# Side-chain recognition between a minibinder and a four-helix bundle

The starting design was a 91-residue minibinder with three helices, and it could not be placed with confidence on its target, a four-helix bundle protein.

Target sequence: MSGVYARNRHLSAQKYFALALEIRAEITKKVTTKQLPKSYRFVFAVPMAETARSLVMNLVKADAFYPNTARNVEERKRFMTLAIADCNQLLQDLQCLKSLNSNISLSWFETLIQNVDDDIKLIKGARSGVKLIGKG

Starting binder sequence: GYEEFKEKFEKKLEKVLENKDKYPSRKAYIDAVEDAVYDYIHDVFLKKFKEVKEAYGLEDDDDEETADVQLELAKAAAKLAREIISEIFSN

A model of the two together, with the target as the first chain:
Amino acid sequence: MSGVYARNRHLSAQKYFALALEIRAEITKKVTTKQLPKSYRFVFAVPMAETARSLVMNLVKADAFYPNTARNVEERKRFMTLAIADCNQLLQDLQCLKSLNSNISLSWFETLIQNVDDDIKLIKGARSGVKLIGKG
Amino acid sequence: GYEEFKEKFEKKLEKVLENKDKYPSRKAYIDAVEDAVYDYIHDVFLKKFKEVKEAYGLEDDDDEETADVQLELAKAAAKLAREIISEIFSN
């Protein structure tokens, strides 16, 4: 992976962020995949790619609030909560797309759904671990 | 290039519109119109994405900068497709 965000090397080592990047990469591939009808690419995959970008960006925003003040602890947690909401939106979108009986292979839908569900758990764990460090 | 895509689309759409009564249902006719529009929009999107990648020197389709460019172009393409479809059926 070429590192667009070199300043995020510590963040990119976190499992919840690495999985969010993988989720975004997989969804972004659906915008150009021949496995979806062309209308499905633009009607379904494009909005999902927007949500996946939001997931990644909310985790980047959370990381910008070093938890050395009570305010920064709350902002860090708030952006992680927004990232969880993005994950929940992606789960709903994937279930909706699956229910429309598209020509998509069930296996990669199931893998993507599992990755999103796993990332919810990892982000919740990271959020619970946000502690005030020192006296800001 | 783009003119060729537009000409192909216009010919395909004309045939679909002229043969409206030959479709087995209204849904089949609507699907044919939408297919023609999305074929055109897909070609335009792919060519534009390639041009922008080359202009910005984007080499890795998996990096976030490339994904951001792809997403913005895909959003514009989807909007254009909906506008064209809406215009076709508003008449």

All structures were computed, and every binding outcome was inferred from them rather than measured. Each step applied edits to the best binder so far, called the baseline.

## Step 1. E64M+L71F

Both edits lay in binder helix 3, where neither E64 nor L71 had assignable contacts. What E64M+L71F produced was weaker predicted binding. The variant also lacked a reliable placement, so contacts could not explain the decline, and the starting design remained the baseline.

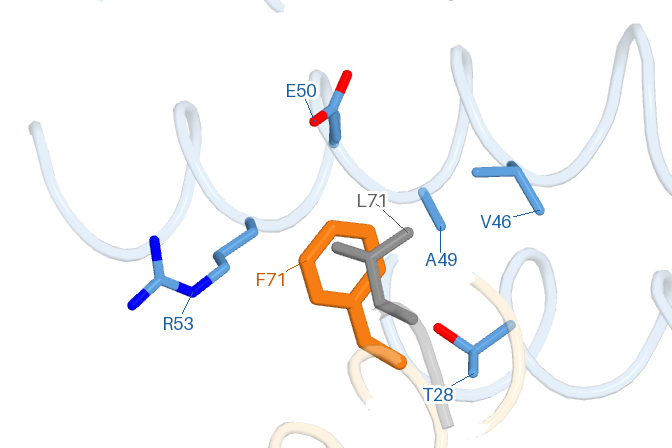
L71F is shown with the old side chain in gray, the new one in orange, and target T28, V46, A49, E50 and R53 in blue. Each close-up shows one of several predicted models, with close polar atoms joined by dashes; the text counts only contacts that most of the models share.

## Step 2. D60L+A67Q

D60 sat in a binder loop and A67 in helix 3, neither with known partners. The D60L+A67Q variant was predicted to bind the target better and became the baseline. The binder now took a defined position, with Q67 hydrogen-bonding to target R24 and resting against target T28. L60 made no lasting contact. Glutamine's longer, polar side chain may have supplied an anchor, although the edits were not tested separately.

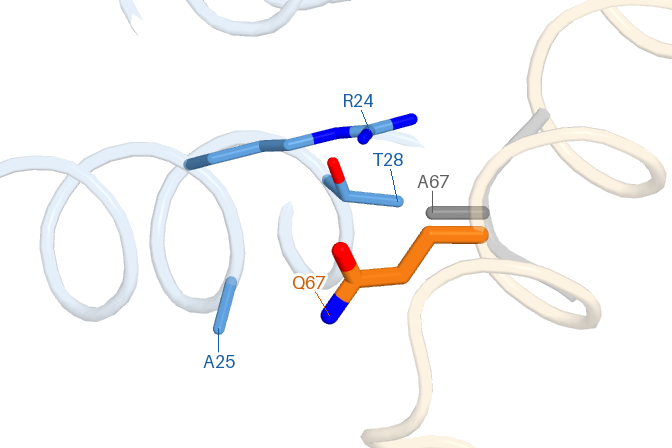
A67Q is shown beside target R24, A25 and T28.

## Step 3. H42Y+F89L

Binder H42, in helix 2, lay against target K38, R41 and F42 and hydrogen-bonded to that arginine. F89, in helix 3, had no regular target partner. The binder with H42Y+F89L was expected to bind far more avidly than the baseline, and both edits were kept. Y42 preserved the histidine's contacts and also reached target T32. Its larger ring plausibly covered this patch more fully, though L89, still without steady contact, may have contributed indirectly.

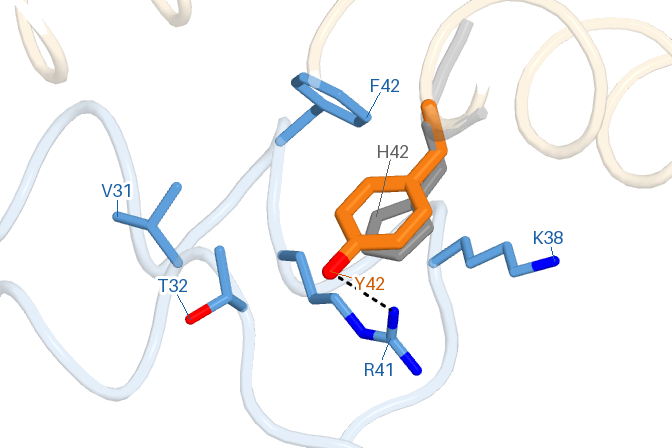
H42Y is shown among target T32, K38, R41 and F42.

## Step 4. D39T+E64M

Binder D39, in helix 2, formed a salt bridge with target K38, while E64 grazed target V4 and R24. After D39T+E64M, the binder showed a large loss in computed affinity, and the edits were dropped. No dependable placement remained. Removing two acids near basic target residues probably cost electrostatic attraction.

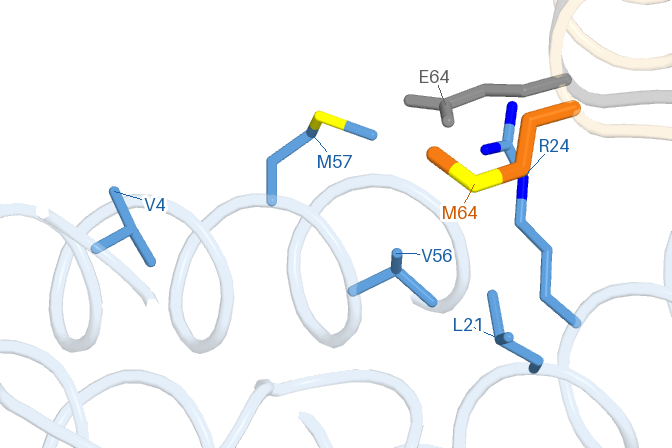
E64M is shown near target V4, L21, R24 and M57.

## Step 5. E64D+A77P

In helix 3, binder E64 brushed target V4 and R24, and A77 met target F42. E64D+A77P produced much weaker predicted binding, so the baseline stood. The binding geometry became uncertain. Aspartate conserved the charge, making proline's tendency to break helices the likelier, though unproven, cause.

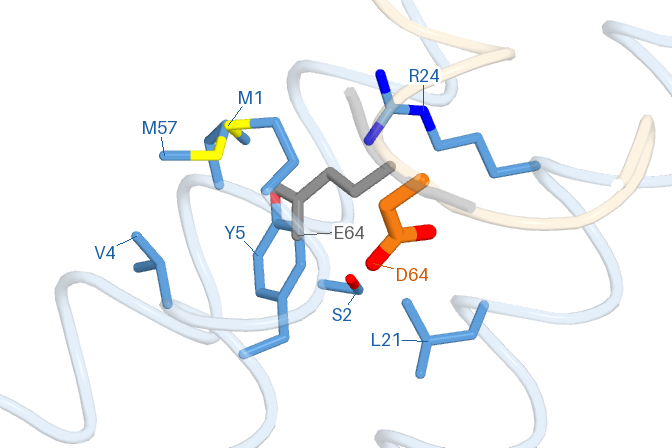
E64D is shown near target V4, Y5, R24 and M57.

## Step 6. D39K+Y42T+L71I

Binder D39 paired with target K38, Y42 covered target T32, K38, R41 and F42, and L71 lay against target A49, E50 and R53. The D39K+Y42T+L71I variant was modelled as binding far worse and was set aside. It could not be positioned reliably. Charge reversal beside a lysine, loss of an aromatic ring and altered branching at position 71 could each have hurt.

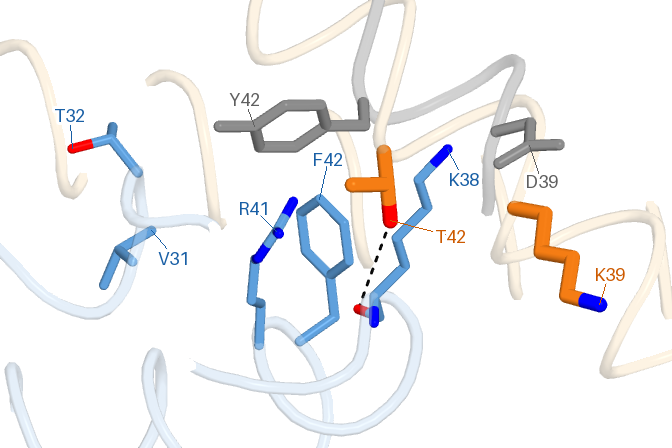
Y42T and D39K are shown with target T32, K38, R41 and F42.

## Step 7. Y42E+F45L

Binder Y42 occupied the patch around target R41, and F45, one turn along helix 2, touched target V31 and F42. The binder with Y42E+F45L was expected to bind much less avidly than the baseline, which was retained.

E42 formed a salt bridge with target R41 and touched target K34, while L45 kept only target F42. Binder D39, L46 and Q70 gained packing, but A74 and A77 lost their contacts with target V46 and F42, respectively. A new ion pair apparently could not replace the broad packing of two aromatic rings.

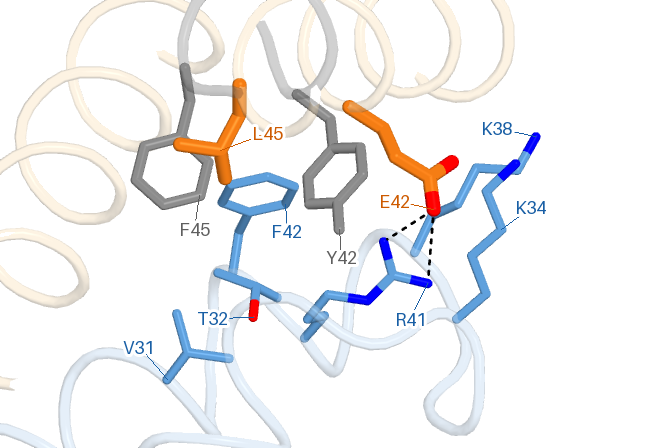
Y42E and F45L are shown with target V31, K34, R41 and F42.

## Step 8. Y42L+Q67L+A78S

Besides packing, binder Y42 and Q67 hydrogen-bonded to target R41 and R24, respectively. A78, in helix 3, touched target F42. After Y42L+Q67L+A78S, predicted affinity fell sharply, and the baseline was unchanged.

L42 reached only target T32, L67 lay on target R24, A25 and T28 without the hydrogen bond, and S78 still met target F42. Target K38 gained a salt bridge with binder D35 but also approached the like-charged binder K12. Binder F45 lost target V31 and F42, and A74 lost target V46, suggesting that the hydrophobic center had loosened.

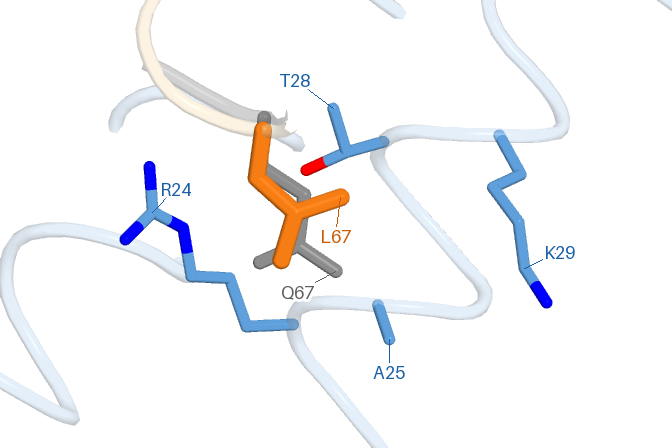
Q67L is shown beside target R24, A25, T28 and K29.

## Step 9. Y38F+D68Q+A78P

Binder Y38, in helix 2, rested on target K38, S39 and F42. In helix 3, D68 formed salt bridges with target R24 and R53, and A78 touched target F42. What Y38F+D68Q+A78P produced was far weaker computed binding, and the edits were discarded. No trustworthy arrangement emerged. Neutralizing the acid and putting proline in a helix were both plausible causes, and the missing hydroxyl could also have mattered.

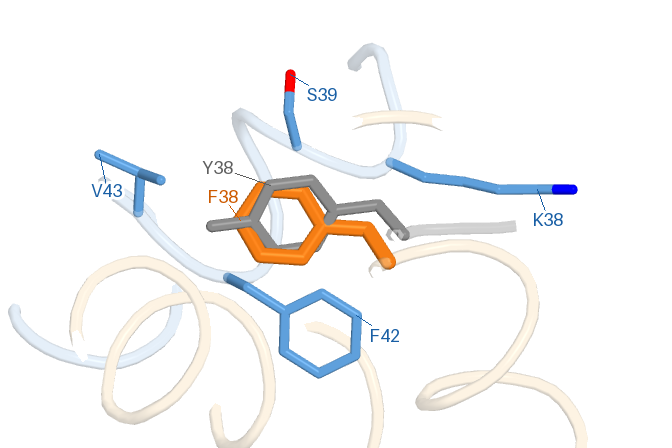
Y38F is shown near target K38, S39, F42 and V43, with the variant laid onto the baseline's pose.

## Step 10. L17I+Y42L+Q67L

Binder L17, in helix 1, had no persistent target contact, whereas Y42 covered the patch around target R41 and Q67 met target R24 and T28. The L17I+Y42L+Q67L variant was predicted to bind far worse and was not kept.

I17 remained uninvolved, L42 only skimmed target R41, and L67 lay on target R24, A25 and T28. Binder D62 and Q70 gained polar links to target K29 and T32, respectively, but F45 and A74 lost the same packing as in step 8. The repetition implicated the shared Y42L+Q67L pair without distinguishing its members.

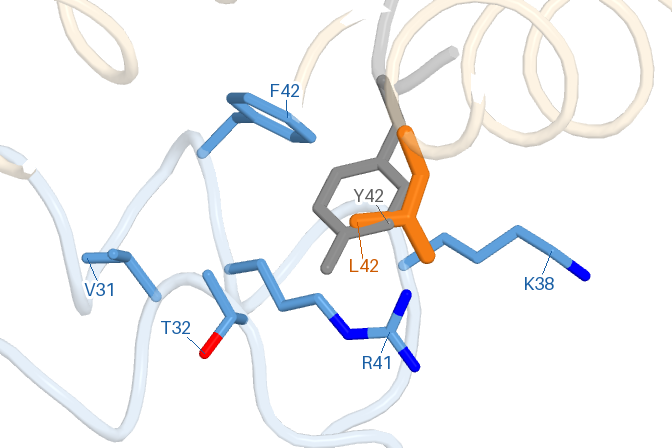
Y42L is shown among target T32, K38, R41 and F42.

## Step 11. Y56R+E59I+R82K

Binder Y56 in helix 2, E59 in the loop and R82 in helix 3 all lacked consistent target contacts. The binder with Y56R+E59I+R82K was expected to bind more avidly than the baseline and replaced it. None of the new side chains engaged the target steadily either, so direct contacts did not explain the gain.

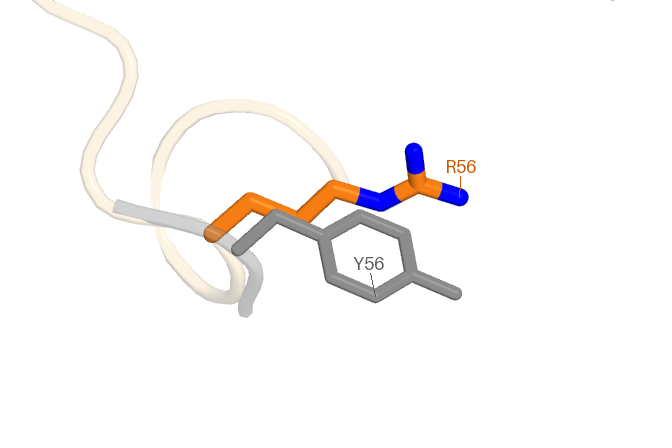
Y56R is shown with no target residue close enough to draw.

## Step 12. E64W+L71H

Binder E64 now lightly touched target R24 and M57, while L71 still sat against target A49, E50 and R53. After E64W+L71H, the binder showed a large loss in predicted affinity, and the baseline stayed. The variant's position was unresolved. Tryptophan may have crowded the interface edge, or polar histidine may have fitted the leucine's site poorly.

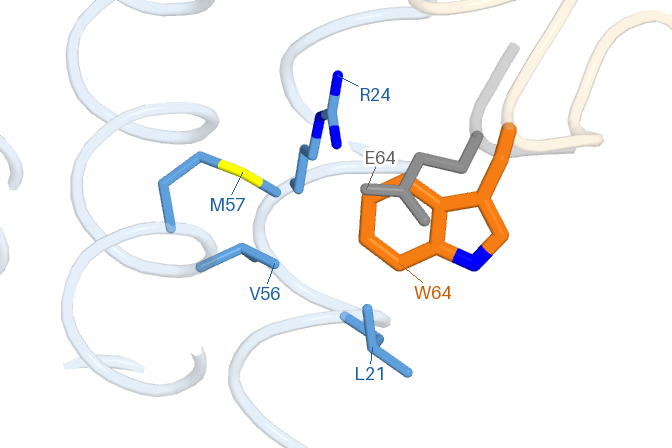
E64W is shown near target L21, R24, V56 and M57.

## Step 13. Y38F+A78M

Binder Y38 contacted target K38, S39, F42 and V43, and A78 adjoined target F42. Y38F+A78M produced much weaker modelled binding and was rejected. F38 no longer touched target K38, while M78 still met target F42. Binder D43 gained a salt bridge with target K38, but Y42 and F45 both lost target T32. The missing hydroxyl or the bulkier methionine may have shifted helix 2.

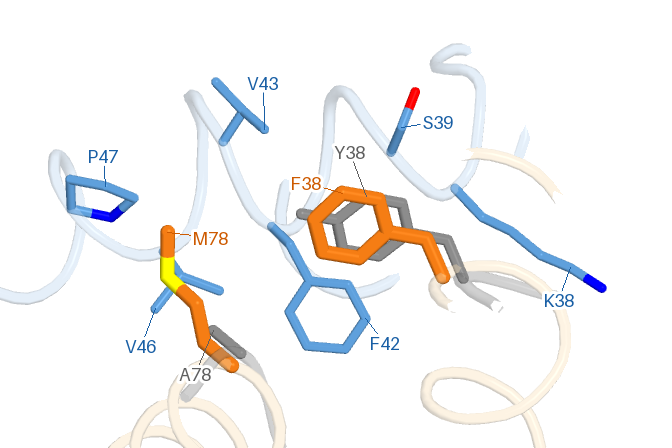
Y38F and A78M are shown with target K38, S39, F42, V43 and V46.

## Step 14. Y38R+F45N+Q67F

Binder Y38 and F45 flanked target F42, with F45 also reaching target V31 and T32, and Q67 lay on target R24 and T28. The Y38R+F45N+Q67F variant was predicted to bind far worse, leaving the baseline in place. No convincing complex formed in the model. Replacing two aromatic residues with polar ones probably stripped away hydrophobic packing, and a rigid ring at position 67 may have added strain.

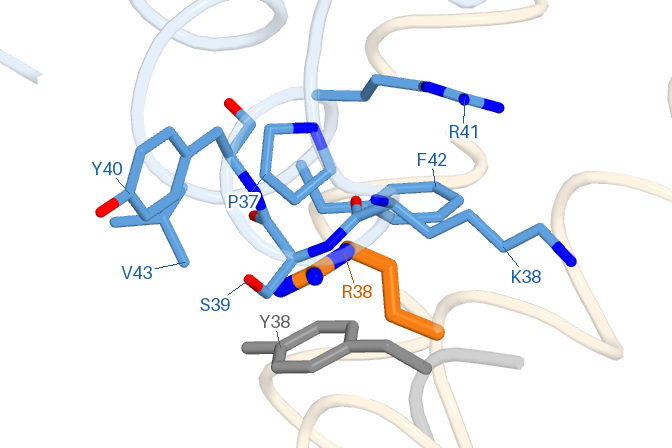
Y38R is shown near target K38, S39, F42 and V43, with the variant superimposed on the baseline's pose.

## Step 15. D68F+A78R

Binder D68 bridged target R24 and R53, and A78 sat against target F42. The binder with D68F+A78R was expected to bind far less avidly than the baseline and was abandoned. Its contacts could not be assigned. The edits removed the arginines' acidic partner and put a long, charged side chain beside a hydrophobic patch, either of which could explain the loss.

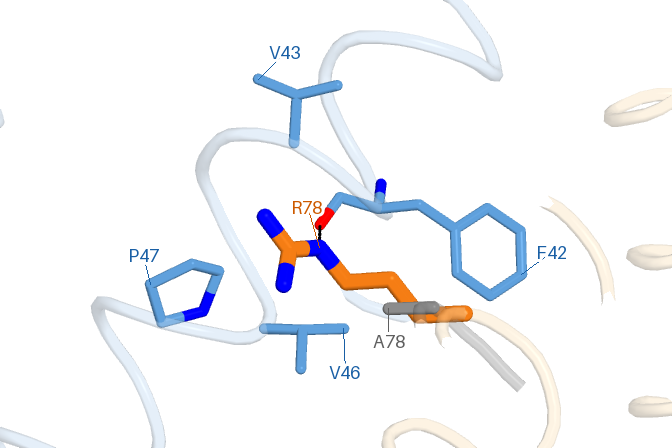
A78R is shown beside target F42, V43, V46 and P47.

## Step 16. L71F+A78L

Binder L71 contacted target A49, E50 and R53, and A78 contacted target F42. After L71F+A78L, computed affinity dropped steeply, and neither edit was kept. The binder again lacked a clear placement. Both edits added bulk while staying hydrophobic, suggesting that at least one site had little spare room.

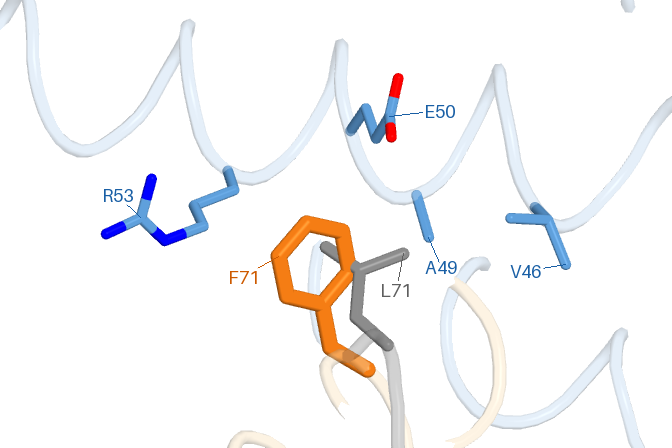
L71F is shown beside target V46, A49, E50 and R53.

## The best design and the target's preferences

The best design came from step 11 and carried H42Y+Y56R+E59I+D60L+A67Q+R82K+F89L. It was predicted to bind far better than the starting design, through a confidently modelled interface.

Final binder sequence: GYEEFKEKFEKKLEKVLENKDKYPSRKAYIDAVEDAVYDYIYDVFLKKFKEVKEARGLILDDDEETQDVQLELAKAAAKLAKEIISEILSN

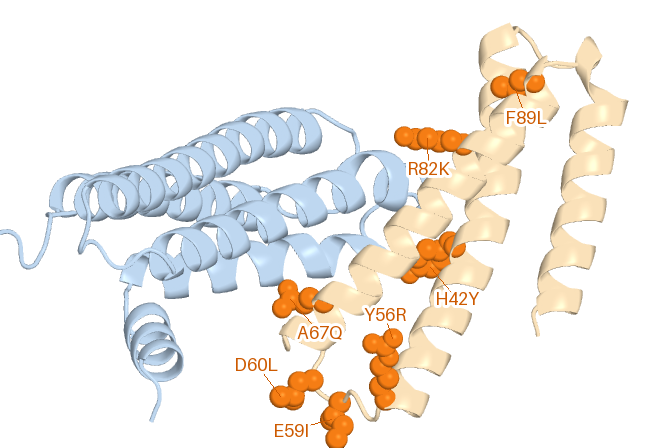
The final complex is shown with the target in pale blue, the binder in pale orange, and side chains that differ from the start as orange spheres.

The predictions favored a binder that enclosed target F42 between two helices. Helix 2 supplied aromatic Y38, Y42 and F45 together with aliphatic I41, while helix 3 supplied the small A77 and A78. Nearby, binder A74 met target V46, Q70 met target V31, and L71 fitted against target A49, E50 and R53. Glutamine was favored at binder position 67, against target R24 and T28. Both Q67 and Y42 kept their packing in the final model, but not their earlier hydrogen bonds.

Complementary charges surrounded this center: binder D39 paired with target K38, D68 with target R24 and R53, and K75 with target E50.

The predictions disfavored variants that removed those binder acids, replaced the helix 2 aromatics, altered E64 or L71, enlarged A78 or put proline in helix 3. Because every step combined edits, these preferences remained inferences about individual positions. Taken together, they favored aromatic packing around target F42, small side chains where helix 3 approached it, and acids facing the target's basic residues.